# Sequence variants of a nanobody against a glutaredoxin family protein

The target was a glutaredoxin family protein.

Target sequence: MKERMETTKVPGENKKHRVLMYAISTCPWCKKAKKFLIDNNIEYEYIDIDLCDEEDQQKIRKDILMRGRQLIYPMIIIDEKIYSNPHEDELMAALES

Starting nanobody, numbered sequentially along the chain: EVQLVESGGGVVQPGGSLRLSCAASGFTVSKNDMYWYRQAAGIERELIASIKNNGEIFYVDSVKGRFTISRDNSENTMYLQMNSLRAEDTGLYYCTAAIASPTENSYVVKDYWGQGTLVTVSS

Backbone model:
Amino acid sequence: MKERMETTKVPGENKKHRVLMYAISTCPWCKKAKKFLIDNNIEYEYIDIDLCDEEDQQKIRKDILMRGRQLIYPMIIIDEKIYSNPHEDELMAALES
Amino acid sequence: EVQLVESGGGVVQPGGSLRLSCAASGFTVSKNDMYWYRQAAGIERELIASIKNNGEIFYVDSVKGRFTISRDNSENTMYLQMNSLRAEDTGLYYCTAAIASPTENSYVVKDYWGQGTLVTVSS
Repeated sequence: MKERMETTKVPGENKKHRVLMYAISTCPWCKKAKKFLIDNNIEYEYIDIDLCDEEDQQKIRKDILMRGRQLIYPMIIIDEKIYSNPHEDELMAALES
Repeated sequence: EVQLVESGGGVVQPGGSLRLSCAASGFTVSKNDMYWYRQAAGIERELIASIKNNGEIFYVDSVKGRFTISRDNSENTMYLQMNSLRAEDTGLYYCTAAIASPTENSYVVKDYWGQGTLVTVSS
């Protein structure tokens, strides 16, 4: 049986895209990306990987690595497209398309 | 240069005990998340225990109560005490470290692995 990991859902008026962030709770760049999404009224959800139980942490790490990505945070997935620590200009462009 | 060197593997009868050591260099064991994995023949590596930099410890159910993870900061070494060993504990045991390397604009985690030490539990 496949269990879905619990995410934190952050409300926002802009629901145009499905947005998921993999983050580290103490990472300042992750905090900055969360603030950016909130300031732009984007509905999104996130997982602070370091706060998950160990089994969930390993599942997420394996998923990232199997996709050929390095463990670089924040990692933002918009409608299935993966952005590893995107610059704000790139992120805004993706969210406005 | 990060290095992890496992030792203490060997052949033991069911019900026996072994103590594995993971000597680390190039980083401080107590300041990083450390893990033990094992790999039985034909199976993917599986996490069995971890000790986080903050001291939190995790065990998978199959070893809980039988294995004890610990560290010694003066020796920069992590240990795995394995008691009540069973045939299914046979495998290659790896110690690993997850080391954060912040860059200018990102948080990067890199995994380091030892070469492994073989544990064989047989009658």

All structures and effects on binding were computed with a model rather than measured.

## 1. V109L

Following V109L, the predicted affinity of the binder for the target decreased relative to the starting design. The mutation lengthened a hydrophobic side chain in CDR3 and moved its branch point away from the backbone. Neither sequence could be placed reliably on the target, so no contact explained the difference. The starting design remained the template, the best sequence so far and the basis of the next variant.

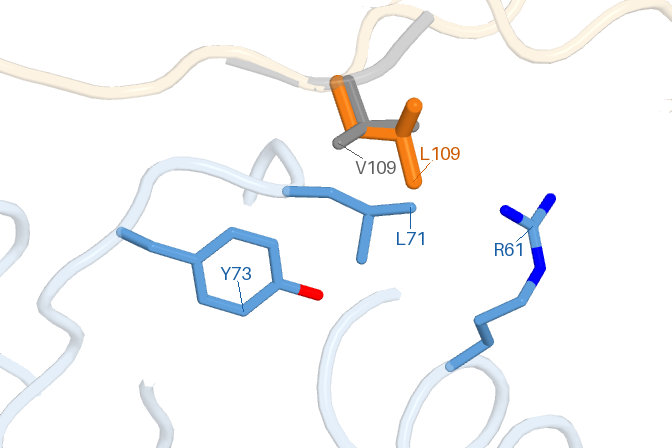
V109L near target R61, L71 and Y73, with the old side chain in gray, the new one in orange and the target residues in blue. Each close-up shows one of several predicted models, with close polar atoms joined by dashes; some don't hold up in repeat predictions, and the text doesn't count them.

## 2. S106G

The binder was modified through S106G, and its predicted affinity rose sharply. With serine at this CDR3 position, the complex had no well-defined arrangement. With glycine it acquired one, in which G106 only grazed target W29, I72, Y73 and N85. Glycine lacks a side chain and allows unusual backbone angles, so it probably helped by letting the loop settle against the target. This variant became the template.

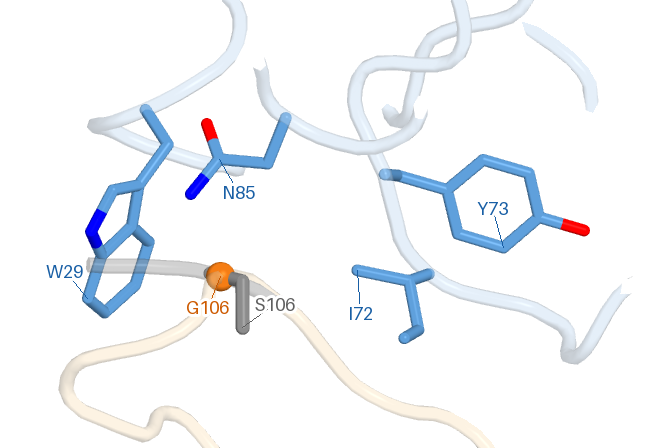
S106G beside target W29, I72, Y73 and N85.

## 3. G106W

When G106W was modeled, the complex with the target was strongly destabilized. Glycine had lain lightly against target W29, I72, Y73 and N85, whereas the tryptophan variant had no reliable binding mode. Although these neighbors were mostly hydrophobic, the site apparently lacked room for an indole ring or depended on the backbone freedom of glycine. The template kept G106.

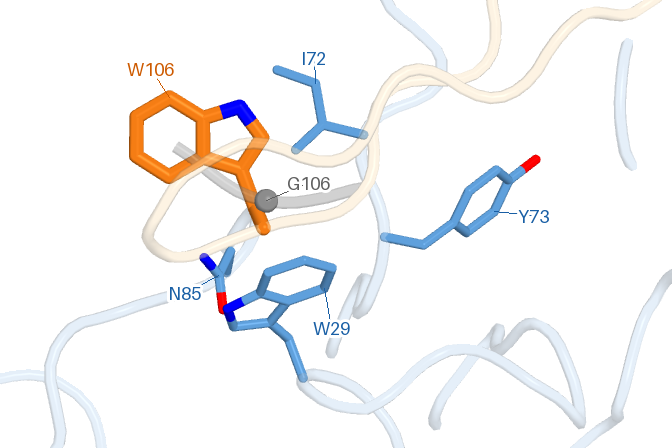
G106W with target W29, I72, Y73 and N85.

## 4. K52S + V109W

Predicted affinity following K52S + V109W decreased greatly from that of the template. In the template, K52 of CDR2 formed a salt bridge with target E54 and a hydrogen bond to Q57, both in a helix. Binder V109 lay against target L71 and Y73 and shared a main-chain hydrogen bond with L71.

The variant could not be positioned with confidence. Serine could not supply the charge, and tryptophan may have crowded the backbone pairing, but their effects were not separated. Neither was retained.

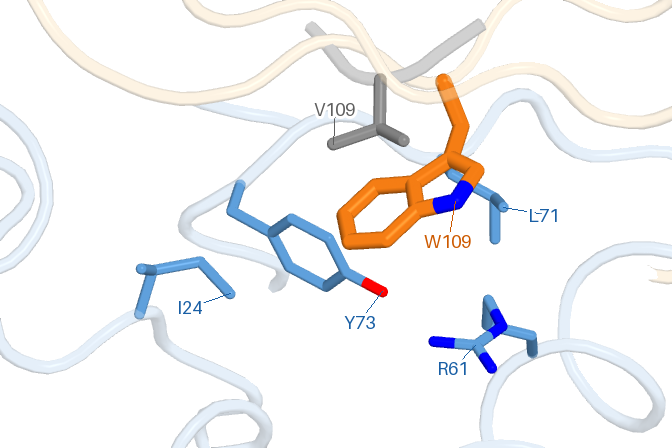
V109W among target I24, R61, L71 and Y73.

## 5. Y35W

The binder was altered through Y35W, and its computed affinity fell steeply. Y35 of CDR1 had made only marginal contact with target E54 and Q58, yet its replacement left the binding mode uncertain. Such slight contacts did not account for the loss, although the larger ring may have fitted poorly between the binder and the target helix. The template was unchanged.

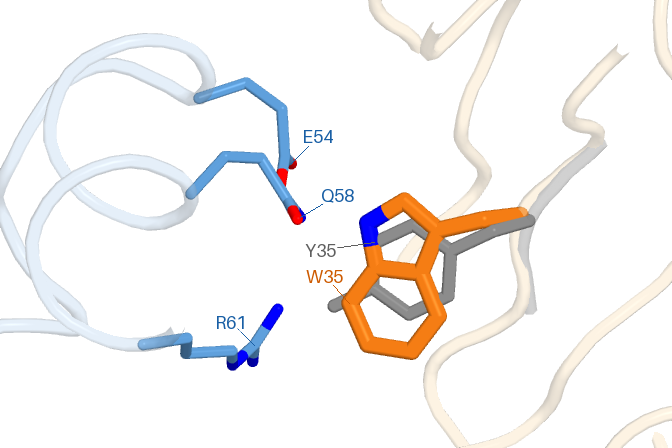
Y35W, with the variant laid onto the template's pose, near target E54, Q58 and R61.

## 6. G106A + V109T

When G106A + V109T was modeled, the complex was greatly destabilized and lost its defined arrangement. Alanine added a methyl group where glycine had skimmed target W29, I72, Y73 and N85. Threonine preserved the branched shape of valine but brought a hydroxyl to a position that had rested on target L71 and Y73. Either a constrained loop or a poorer hydrophobic match could have been responsible, and both mutations were discarded.

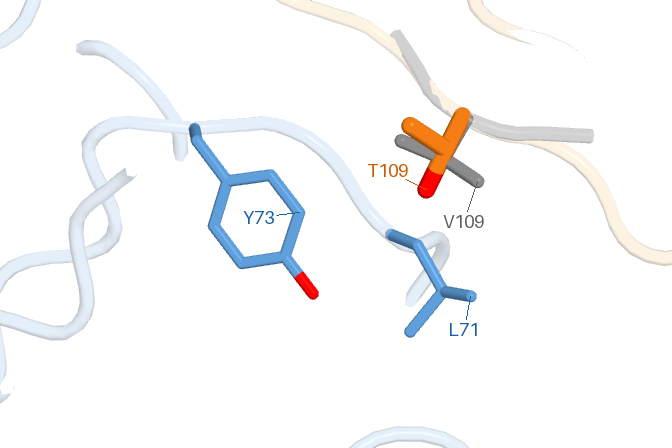
V109T beside target L71 and Y73.

## 7. K52H + G106V

With the template as reference, predicted affinity following K52H + G106V decreased sharply, and no dependable complex emerged. Histidine, shorter than lysine and mostly neutral, was unlikely to replace the salt bridge to target E54 and may not have reached Q57. Valine introduced a branched side chain where glycine had brushed target I72 and its neighbors. The pair alone did not show which mattered more, and neither was kept.

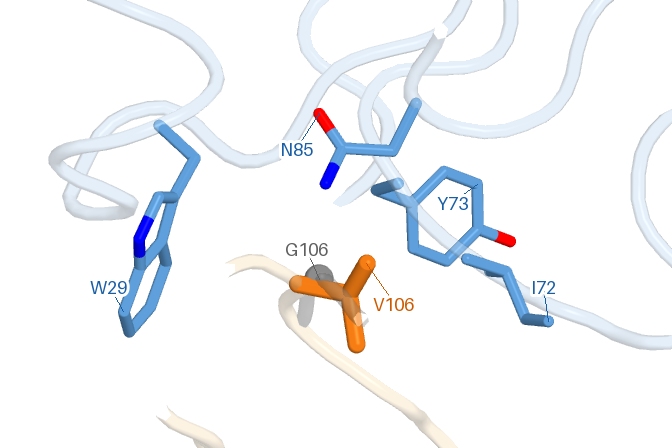
G106V near target W29, I72, Y73 and N85.

## 8. V108I

The binder was modified through V108I, and its predicted affinity fell. Valine at this CDR3 position packed against target I72, and isoleucine did the same. The additional carbon thus found no new partner, and the contacts offered no clear reason for the decline. V108 stayed in the template.

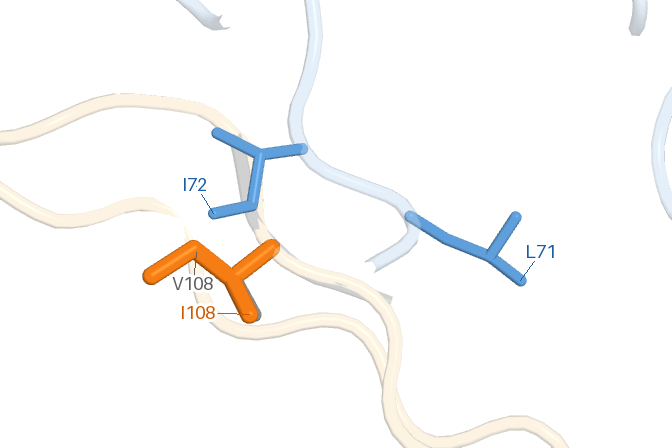
V108I beside target L71 and I72.

## 9. G106V

When G106V was modeled alone, the complex was severely destabilized. The glancing contacts of glycine with target W29, I72, Y73 and N85 gave way to an uncertain placement of the whole binder. Valine was therefore enough to cause a large loss even with binder K52 intact. Its failure, alongside those of serine and tryptophan, suggested a need for glycine itself, which the template retained.

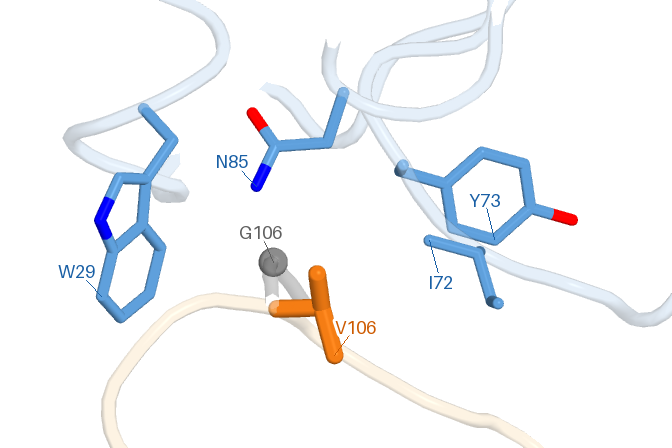
G106V with target W29, I72, Y73 and N85.

## 10. Y107W + D111Y

Computed affinity following Y107W + D111Y decreased far below that of the template. Y107 of CDR3 had nestled against target I24, C27 and Y73, while its backbone hydrogen-bonded to that of Y73. D111, in the same binder loop, had only brushed target L65 and L71.

The variant had no convincing placement. A bulkier ring at 107 may have disturbed both packing and backbone pairing, but the exchange of a small acid for an aromatic residue at 111 could also have contributed. Both mutations were set aside.

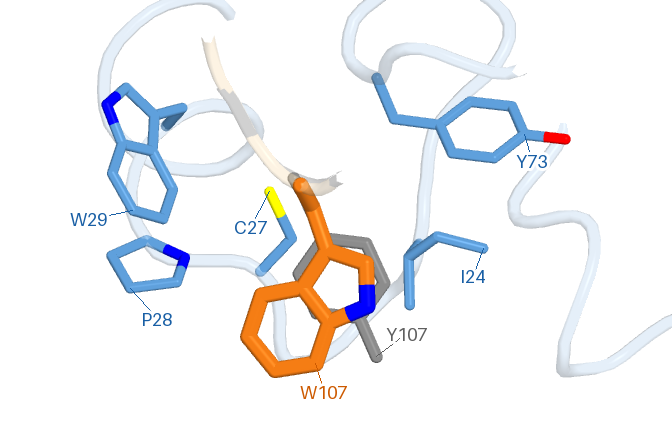
Y107W among target I24, C27, P28, W29 and Y73.

## 11. E56K + F58Y

The binder was changed through E56K + F58Y, and its predicted affinity rose. Both positions lay in CDR2. F58 had packed against target E54, and Y58 extended this contact to E55, its hydroxyl plausibly suiting the polar helix surface. Residue 56 made no persistent contact as either glutamate or lysine, although reversing its charge may have improved long-range attraction to this acidic region. Neither mutation was tested alone, and both entered the new template.

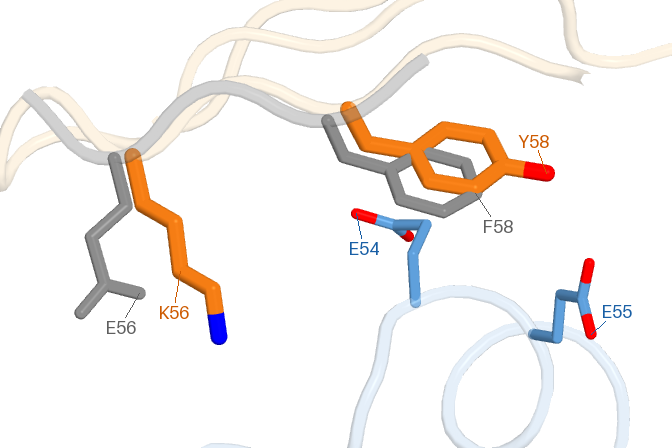
E56K + F58Y with target E54 and E55.

## 12. A98E + N105Q

When A98E + N105Q was modeled, the complex was destabilized. In CDR3, A98 had scarcely reached target R61, whereas E98 formed a salt bridge with it. Q105 preserved the backbone hydrogen bond that N105 had made to target N85. Elsewhere, binder Y58 lost its packing against target E55. The new ion pair may not have repaid the cost of desolvation or of a shift in the interface, and glutamine may have carried its own penalty. The template stayed as it was.

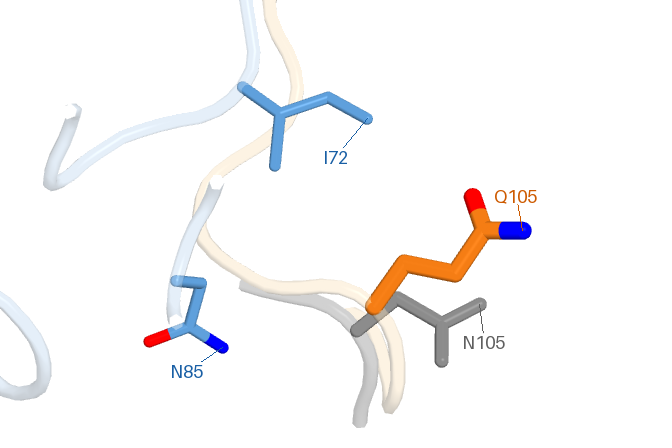
N105Q near target I72 and N85.

## 13. K52Y

Following K52Y, predicted affinity decreased greatly relative to the template, and the binding mode became uncertain. Lysine had engaged target E54 and Q57 with a flexible chain ending in a positive charge, features that tyrosine lacks. This single mutation supported the importance of K52, though it did not distinguish lost charge from added bulk. Lysine was retained.

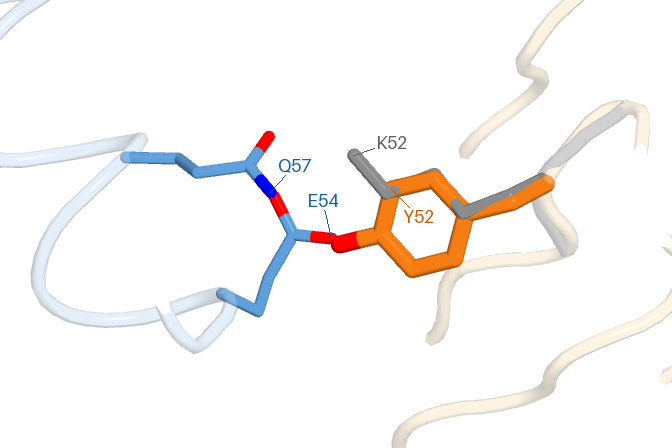
K52Y, with the variant superimposed on the template's pose, beside target E54 and Q57.

## 14. S50K

The binder was modified through S50K, and its expected affinity fell sharply. S50 of CDR2 had hydrogen-bonded to target E54, whereas the lysine variant could not be reliably placed. Lysine can pair with glutamate, but E54 already had a partner in binder K52. A second long, positive side chain probably crowded a site suited to a small hydroxyl. The template kept S50.

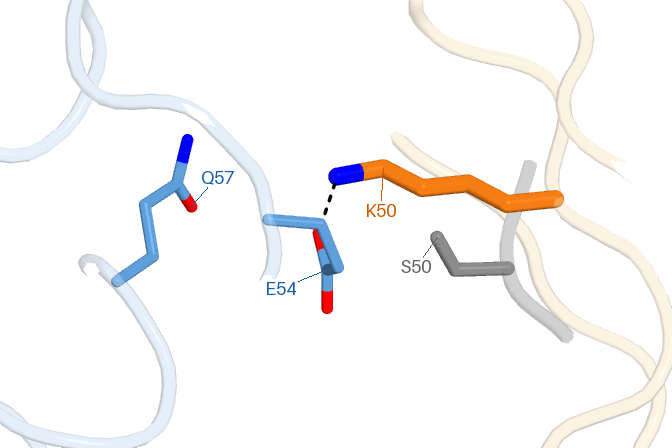
S50K near target E54 and Q57.

## 15. G106Y

When G106Y was modeled, the complex was strongly destabilized. It nevertheless kept a defined arrangement, in which tyrosine packed against target I72 and N85, residues that glycine had only grazed. Binder E104 also gained a backbone hydrogen bond to target W29. These added contacts did not explain the loss, but strain in a loop that favored glycine would fit this and the other replacements at 106. The mutation was not kept.

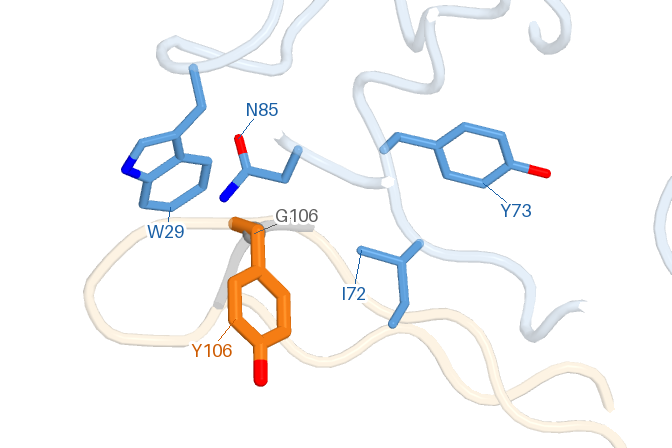
G106Y among target W29, I72, Y73 and N85.

## 16. P102L

Predicted affinity following P102L increased over that of the template. P102 of CDR3 had rested on target W29, whereas leucine covered both P28 and W29 in the same helix. Neighboring binder T103 also gained a backbone hydrogen bond to W29. Leucine probably reached more of this hydrophobic patch, and removal of the proline ring may have let the backbone adjust. This variant became the template.

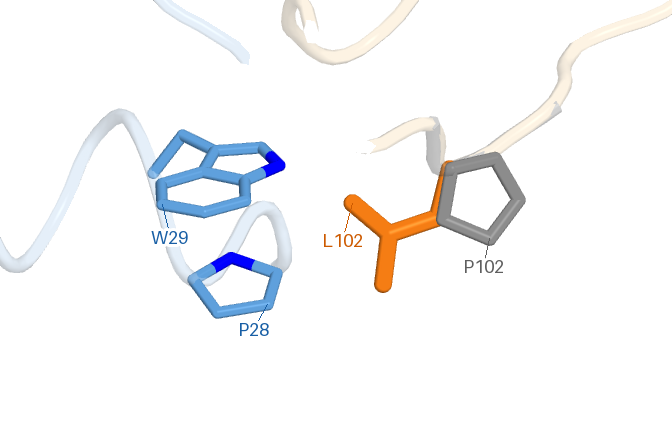
P102L beside target P28 and W29.

## 17. K52R + L102I

The binder was altered through K52R + L102I, and its predicted affinity fell. Arginine preserved the salt bridge with target E54 but exchanged the hydrogen bond to Q57 for bonds to the backbone of target D50 and C52. Isoleucine, like leucine, lay against target P28 and W29. Charge and hydrophobicity were conserved, so side-chain geometry at one or both positions probably mattered. Neither mutation was carried forward.

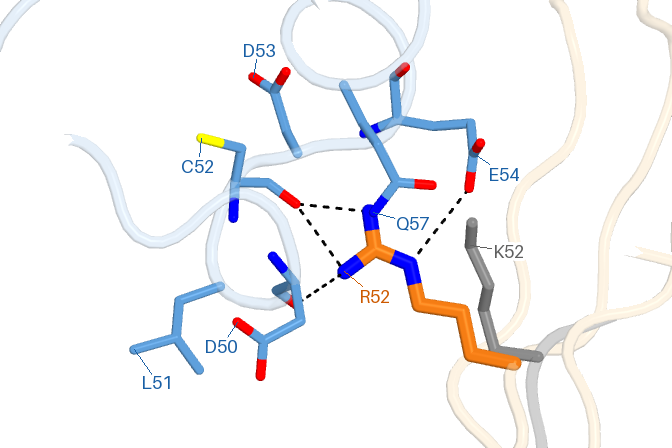
K52R with target D50, C52, E54, Q57 and their neighbors.

## What the predictions favored

The best design was variant 16, which carried E56K + F58Y + P102L + S106G and was predicted to bind far better than the starting nanobody.

Final sequence: EVQLVESGGGVVQPGGSLRLSCAASGFTVSKNDMYWYRQAAGIERELIASIKNNGKIYYVDSVKGRFTISRDNSENTMYLQMNSLRAEDTGLYYCTAAIASLTENGYVVKDYWGQGTLVTVSS

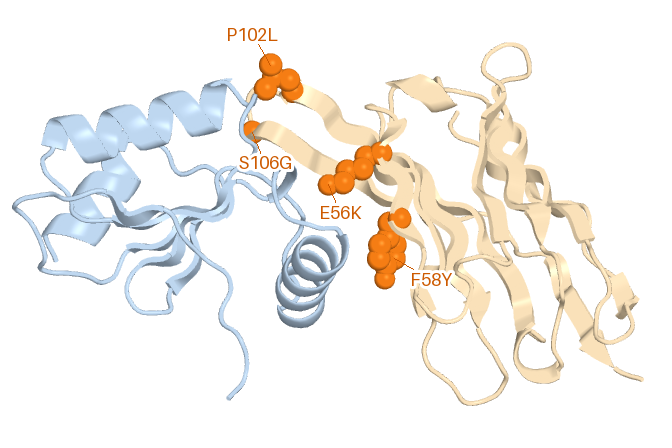
The whole final complex, with the target in pale blue, the binder in pale orange and the side chains that differ from the start as orange spheres.

In this confidently modeled complex, CDR2 and the framework met a polar, helical surface of the target. The predictions favored a small hydroxyl at binder position 50 for target E54, lysine at 52 for E54 and Q57, and tyrosine at 58 against E54 and E55, the last tested only together with lysine at 56. In the binder framework, which was not varied, Y37 hydrogen-bonded to target Q58, L47 lay against E54 and Q58, and E44 paired with K62. D111 of CDR3 added a salt bridge to target R61.

Elsewhere, CDR3 combined hydrophobic packing with backbone hydrogen bonds. The favored residues were leucine at 102 for target P28 and W29, tyrosine at 107 for I24, C27 and Y73, and compact valines at 108 and 109 for the loop from L71 to Y73. Backbone hydrogen bonds linked binder T103, N105, Y107 and V109 to target W29, N85, Y73 and L71, respectively. The clearest preference was for glycine at 106, despite its minimal contact.

The predictions disfavored every side chain tried at binder position 106, every variant that replaced K52, and the larger residues tried at 35, 50, 108 and 109. Additional contacts were not a sufficient guide, since variants that gained a salt bridge or aromatic packing could still lose predicted affinity.